Student: The target is a type II toxin-antitoxin system HicB family antitoxin from Bilophila wadsworthia, possibly a single domain of it: MVRYYYAAFIPDEESGFSIFCPDFPEVASQGETVEECIDMAAEAIALSVEEYVKARKPLPEPCRLEEARRRIEKELAELEAPAAGEILYQLISAPIVDLSSGASC

The starting nanobody, numbered sequentially, is: QVQLVESGGGLVQPGGSLRLSCAASRSLSDFNYVGWYRQAPGKERESVASHLGGGPTYYADSVKGRFTISRDNAKNTVYLQMNSLKPEDTAVYYCTTRRLWGSSSSWGQGTQVTVSS

The two are predicted to dock like this:
């Protein structure tokens, strides 16, 4: 089973991006290019998903783009810390070991 | 709850350098945002530098090229390296941190930086 979660790529002052996922607040990663950021976001989200599955916690329901943008922009405004450039939003695939598949031993 | 303690402030001559430290009472990896603010006498507090999980994402125009924010998660410490200091940089500097979408910001007590001959 695969779910898709938005990641936000916030441009750093010099180069590269800081990566966040609104549905997984613990995700914080980085990359130099958009292609690298996609890979890094996927890895970070997969690690968070693994922790939810190990803890038998329900996964967050993916938010839509409008909500992801709203949450990110609201936080940056409250911090008085505007991004240095355009924030990029990307859907990231997250493969999940589905409990409904009966794959658990 | 996190407690933040700033240090490294002091008196320095124009053109000098200081490195501010902000020690956190628990793991900084729990916080996606760390930042430095300053408040000069008679002025409103202003955001100086911000570090989101991957790196610095904001510097005020007045400090670009001179100040660098960084963090060391192993030491639970946020730094502000201040180079080429000017009298206009004289202020109380505050460290702050928060977790996006979860908590309100935590603040330190501040550390005084005075740039004067």
């Amino acid at each position: 089973m695969v779910r898709y979660y938005y990641a936000a790529f916030i441009p750093d002052e010099e180069s590269g991006f800081s990566i966040f996922c609104p549905d997984f607040p613990e995700v914080a990663s980085q990359g130099e290019t958009v292609e690298e950021c996609i890979d890094m976001a996927a890895e970070a989200i997969a690690l968070s998903v693994e922790e939810y599955v190990k803890a038998r916690k329900p996964l967050p329901e993916p938010c839509r783009l409008e909500e992801a943008r709203r949450r990110i922009e609201k936080e940056l405004a409250e911090l008085e810390a505007p991004a240095a450039g355009e924030i990029l939003y990307q859907l990231i695939s997250a493969p999940i070991v589905d409990l409904s598949s009966g794959a658990s031993c | 709850q996190v407690q933040l303690v700033e240090s490294g402030g002091g008196l320095v001559q124009p053109g000098g350098s200081l490195r501010l430290s902000c020690a956190a009472s628990r793991s900084l990896s729990d916080f996606n945002y760390v930042g430095w603010y300053r408040q000069a006498p008679g002025k409103e507090r202003e955001s100086v530098a911000s570090h989101l999980g991957g790196g610095p994402t904001y510097y005020a125009d007045s400090v670009k090229g001179r100040f660098t924010i960084s963090r060391d998660n192993a030491k639970n410490t946020v730094y502000l390296q201040m180079n080429s200091l000017k009298p206009e940089d004289t202020a109380v500097y505050y460290c702050t941190t928060r977790r996006l979408w979860g908590s309100s910001s935590s603040w330190g007590q501040g550390t005084q930086v005075t740039v004067s001959s």

Tutor: Every structure and binding effect we discuss is computed, and none is measured.

Student: What happens to binding with G54K, in the nanobody's CDR2? The starting design has no reliable pose, so Gly54 has no known partners.

Tutor: It likely goes down. The variant has no reliable pose either, so contacts cannot explain why. Gly54 stays.

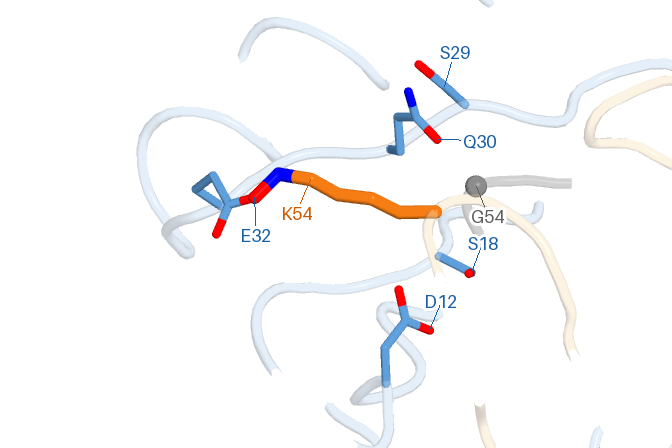
G54K near target Asp12, Ser18, Gln30 and Glu32, with the old side chain gray, the new one orange and target residues blue. The close-ups each come from a single predicted structure, whose polar contacts are dashed; the text follows the consensus of the predictions, so the two can differ.

Student: Tyr33 in CDR1 also lacks known partners. Does Y33H outperform the parent?

Tutor: Yes, by a large predicted margin. The nanobody now settles into a pose, with His33 against target Leu79. The smaller ring may fit where tyrosine cannot. This becomes the parent.

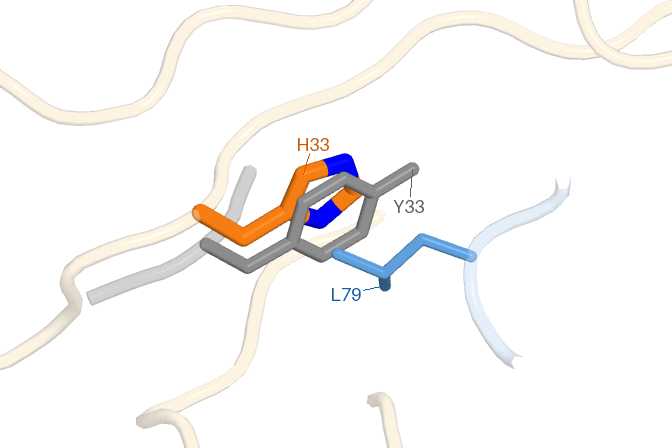
Y33H beside target Leu79.

Student: Gly55 in CDR2 only grazes target Asp12 and Ser18. Is G55R harmful or helpful?

Tutor: Helpful, the predictions say. Arg55 forms salt bridges with target Asp12 and Glu32, hydrogen bonds to Gln30 and lies against Gly16 and Phe17. Binder Leu52 loses target Ile10, and binder Gly54 loses a backbone bond to Ser18, but pairing a positive charge with two acids probably outweighs that. Arg55 is carried forward.

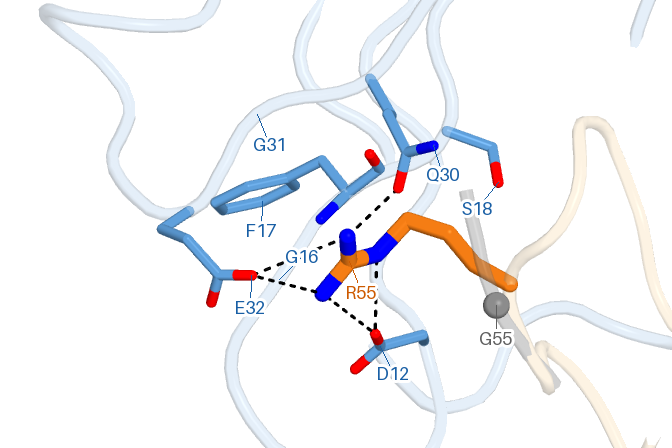
G55R with target Asp12, Gly16, Phe17, Gln30 and Glu32.

Student: Asn32 in CDR1 rests against target Phe20. If the parent acquires N32D, which way does binding move?

Tutor: Upward, most likely. Asp32 still touches Phe20. Elsewhere, binder Pro56 gains contact with target Glu14 and binder Arg99 bonds to the backbone of Pro25, while binder Trp101 leaves Phe20. The aspartate has no new partner, so the benefit may be indirect. It joins the parent.

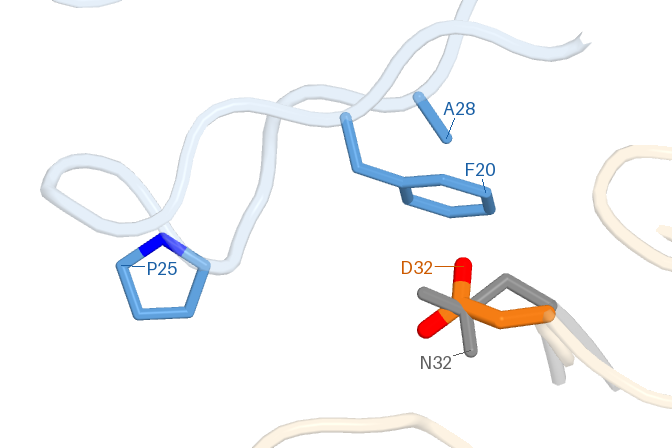
N32D near target Phe20, Pro25 and Ala28.

Student: Trp101 in CDR3 touches target Pro22, Pro25, Arg71, Ile72 and Glu75, and its backbone bonds to Glu75. What does W101F do to binding?

Tutor: It likely stays put. Phe101 keeps all those contacts, suggesting that one aromatic ring covers this patch adequately. The parent keeps tryptophan.

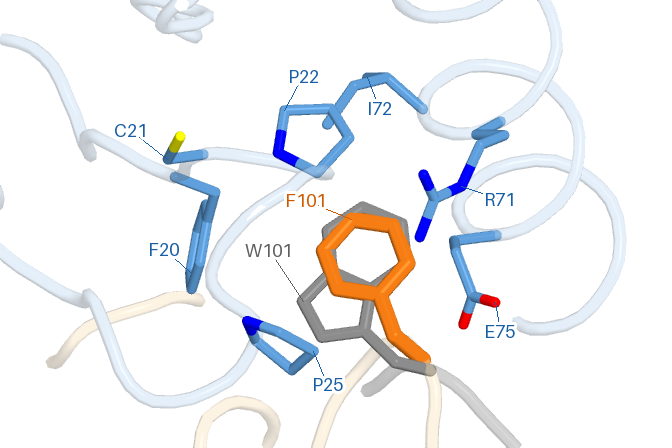
W101F among target Pro22, Pro25, Arg71, Ile72 and Glu75.

Student: Arg98 in CDR3 forms salt bridges with target Glu75 and Glu78 and leans on Leu79. Does R98Y beat the parent?

Tutor: No, it is predicted to fall far short, with no dependable pose. Tyrosine has no positive charge to offer those helix glutamates, which probably removes an anchor.

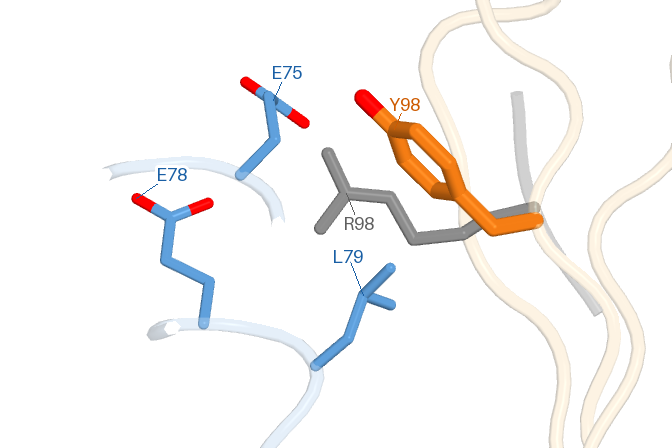
R98Y laid onto the parent's pose, by target Glu75, Glu78 and Leu79.

Student: Tyr58 in CDR2 lies against target Ala81 and Pro82. Does Y58M hurt or help?

Tutor: It hurts predicted binding. Met58 touches the same pair, but binder Pro56 loses Glu14 and binder Arg99 loses its bond to Pro25. A flexible chain may sit against proline less well than a flat ring does.

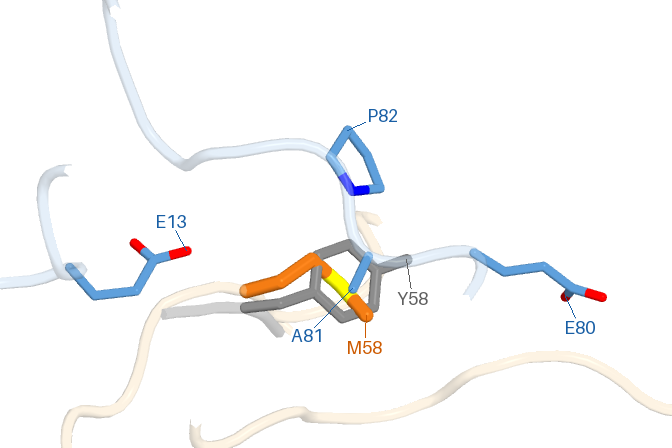
Y58M near target Ala81 and Pro82.

Student: Back to Arg98 and its two salt bridges. Where would R98P take binding?

Tutor: Sharply downward, most likely, and the pose becomes uncertain. Proline may distort the loop, but tyrosine also fares badly here, so the lost charge is the simplest shared explanation.

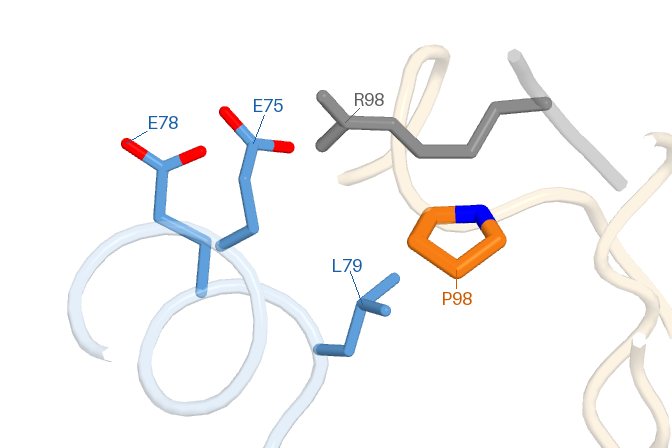
R98P laid onto the parent's pose, by target Glu75, Glu78 and Leu79.

Student: Arg55 pairs with target Asp12 and Glu32, and hydrogen bonds to Gln30 and the Phe17 backbone. What happens with R55F?

Tutor: Binding likely drops steeply, and no clear pose remains. Phenylalanine can make none of those polar links. Even glycine allows a pose here, so the rigid ring may also get in the way.

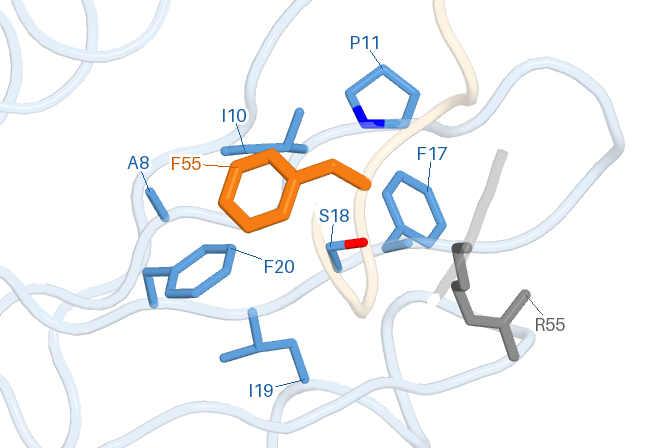
R55F laid onto the parent's pose, near target Ile10, Phe17, Ser18 and Phe20.

Student: Ser50 in CDR2 just brushes target Ala81. Is S50F an improvement on the parent?

Tutor: No, the prediction is much worse, without a settled pose. A light contact need not mean spare room, and the ring probably crowds the interface.

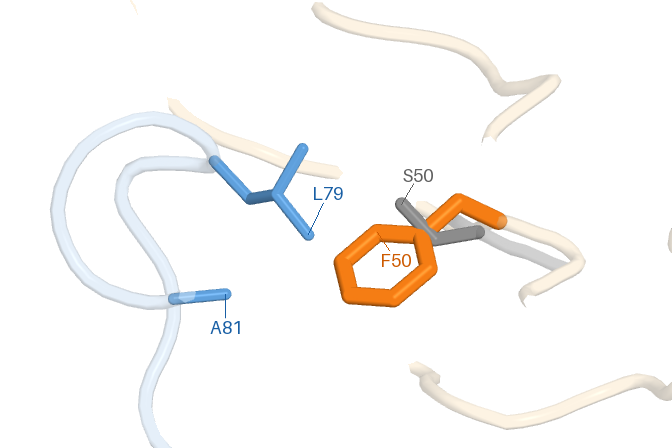
S50F near target Leu79 and Ala81.

Student: Returning to Tyr58, against target Ala81 and Pro82, is Y58H harmful or helpful?

Tutor: Neither, by prediction, so tyrosine stays. His58 keeps both contacts, consistent with a flat ring suiting this spot. Binder Arg99 again loses its bond to Pro25, so that loss alone seems not to explain the methionine result.

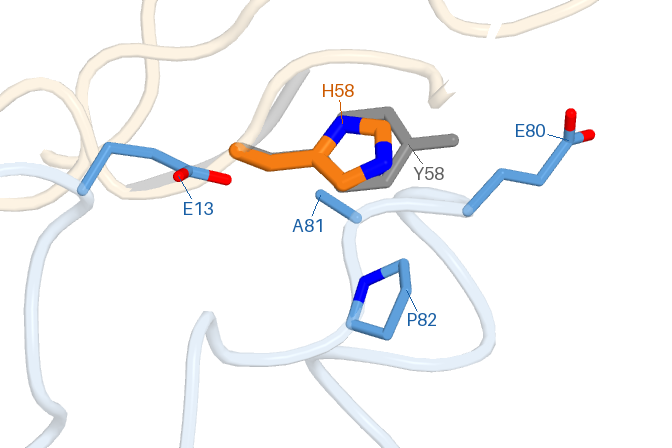
Y58H near target Ala81 and Pro82.

Student: Thr57 in CDR2 touches target Asp12. Which way would T57R move binding?

Tutor: Far downward, most likely, with no trustworthy pose. A nearby acid does not guarantee a salt bridge. Arginine may be too long here, or compete with binder Arg55 for Asp12.

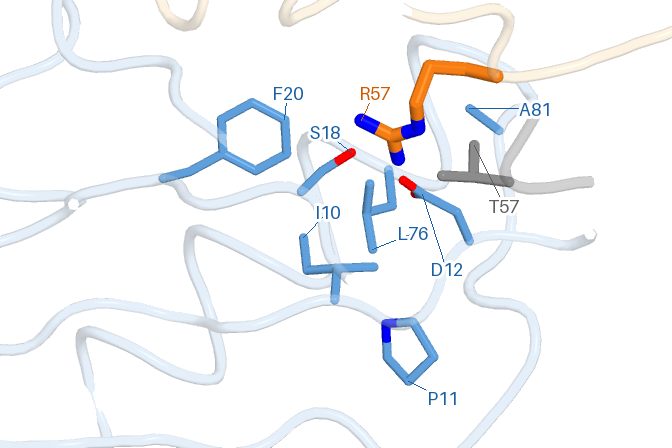
T57R with target Ile10, Pro11, Asp12 and Ser18.

Student: Arg99 in CDR3 hydrogen bonds to the backbone of target Pro25. What becomes of binding with R99Y?

Tutor: It likely falls. Tyr99 finds no steady partner, and binder Trp101 loses its backbone bond to Glu75. Since Y58H sheds the Pro25 bond at no apparent cost, the wider disturbance of CDR3 may matter more.

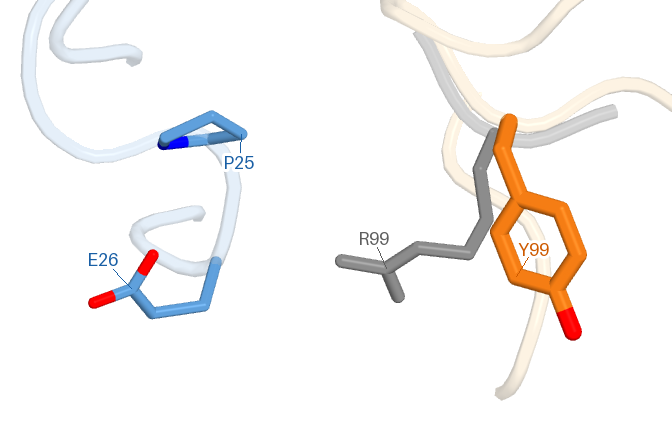
R99Y near target Pro25 and Glu26.

Student: Pro56 in CDR2 touches target Glu14 and shares a backbone hydrogen bond with Glu13. Does P56H outperform the parent?

Tutor: No, it is expected to underperform. His56 meets target Ile10 and Ala83 and bonds to the backbones of Pro11, Ala81 and Pro82, while binder residues 54 to 56 gain backbone bonds to Ser18. But binder Arg55 loses its Asp12 salt bridge and Gln30 bond. The loop seems to rearrange, trading valuable contacts for less useful ones.

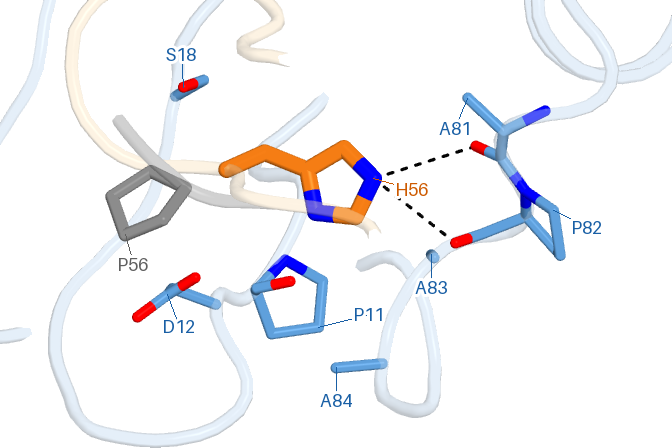
P56H with target Pro11, Ser18, Ala81, Pro82 and Ala83.

Student: Gly53 in CDR2 skims target Ser18, Phe20 and Gln30. Is G53Y a help or a hindrance?

Tutor: A large hindrance, as modelled, and the pose is no longer reliable. Glycine probably lets the loop approach these target strands more closely than tyrosine could.

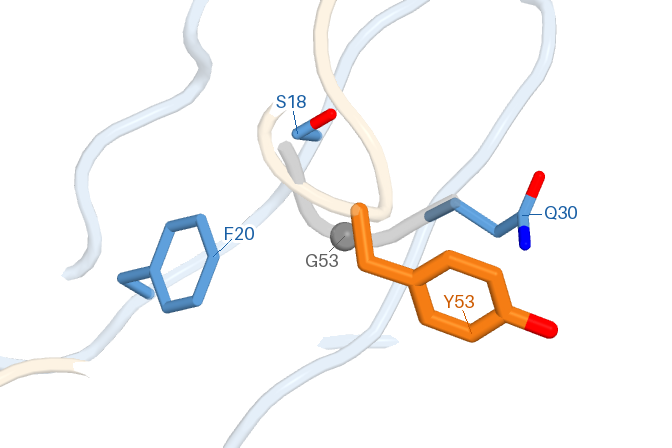
G53Y laid onto the parent's pose, by target Ser18, Phe20 and Gln30.

Student: Leu52 in CDR2 presses against target Phe20, and its backbone bonds to Ser18. Where would binding go with L52F?

Tutor: Steeply downward, most likely, with no convincing pose. Both side chains are hydrophobic, so the trouble is probably the ring's size and shape.

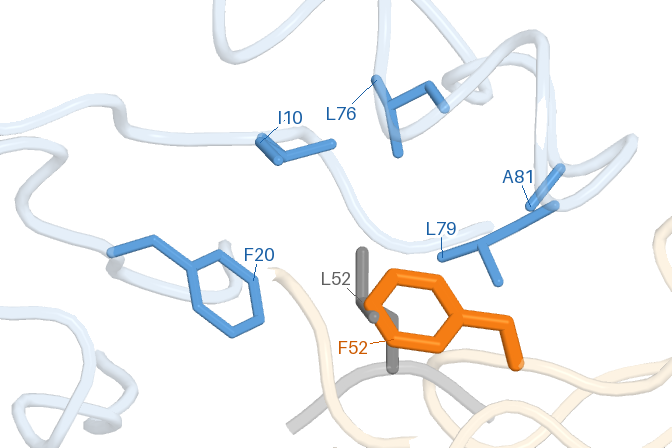
L52F among target Ile10, Phe20, Leu76, Leu79 and Ala81.

Student: What happens to binding if Tyr58, the partner of target Ala81 and Pro82, takes the substitution Y58P?

Tutor: It likely goes far down. Pro58 shifts onto target Pro82, Ala83 and Ala84. Binder Arg55 swaps contact with Phe17 for Ser18, binder Pro56 gains Glu13, and binder Thr57 loses Asp12. Proline lacks the flat ring of tyrosine or histidine, and probably bends the backbone too.

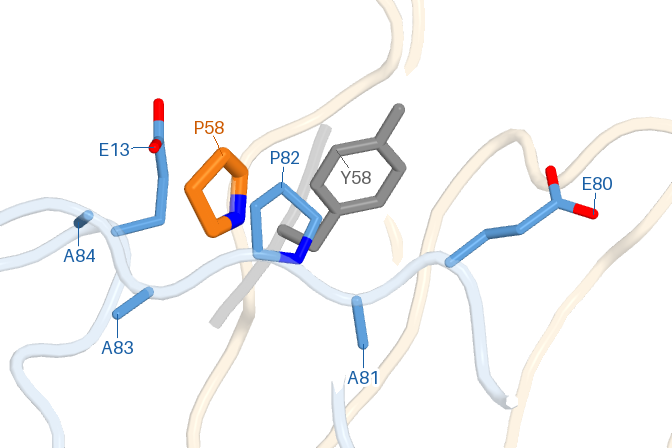
Y58P with target Ala81, Pro82, Ala83 and Ala84.

Student: Which design comes out best overall?

Tutor: The one carrying Y33H, G55R and N32D. It has a confidently modelled interface and is predicted to bind far better than the start: QVQLVESGGGLVQPGGSLRLSCAASRSLSDFDHVGWYRQAPGKERESVASHLGGRPTYYADSVKGRFTISRDNAKNTVYLQMNSLKPEDTAVYYCTTRRLWGSSSSWGQGTQVTVSS

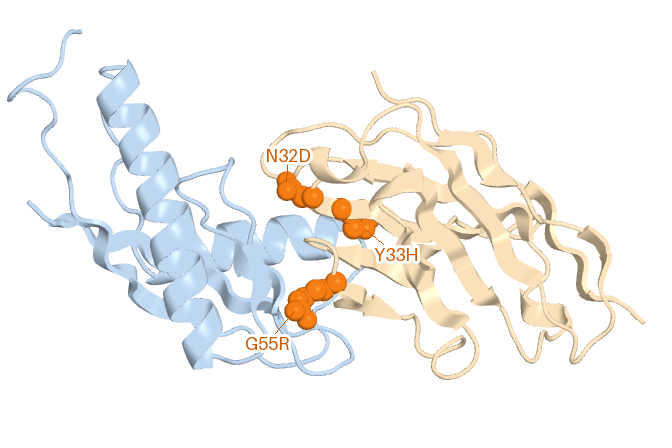
The whole final complex, target pale blue and binder pale orange, with side chains that differ from the start as orange spheres.

Student: So what does this target want from a binder?

Tutor: The predictions favor arginines at two acidic sites: binder position 55 for target Asp12 and Glu32, and position 98 for Glu75 and Glu78. Around target Phe20 and Leu79, they favor Asp32, His33 and Leu52. An aromatic ring suits position 58, tyrosine or histidine, against Ala81 and Pro82, and position 101, tryptophan or phenylalanine, between Pro22, Pro25 and the helix. Pro56 and Arg99 are worth keeping, probably for how they hold the loops.

They disfavor removing either salt-bridging arginine, putting larger rings at 50, 52 or 53, and placing proline at 58. Nor do they reward positive charge everywhere, as Lys54 and Arg57 show. On this target, new contacts seem to help only when they leave the main anchors in place.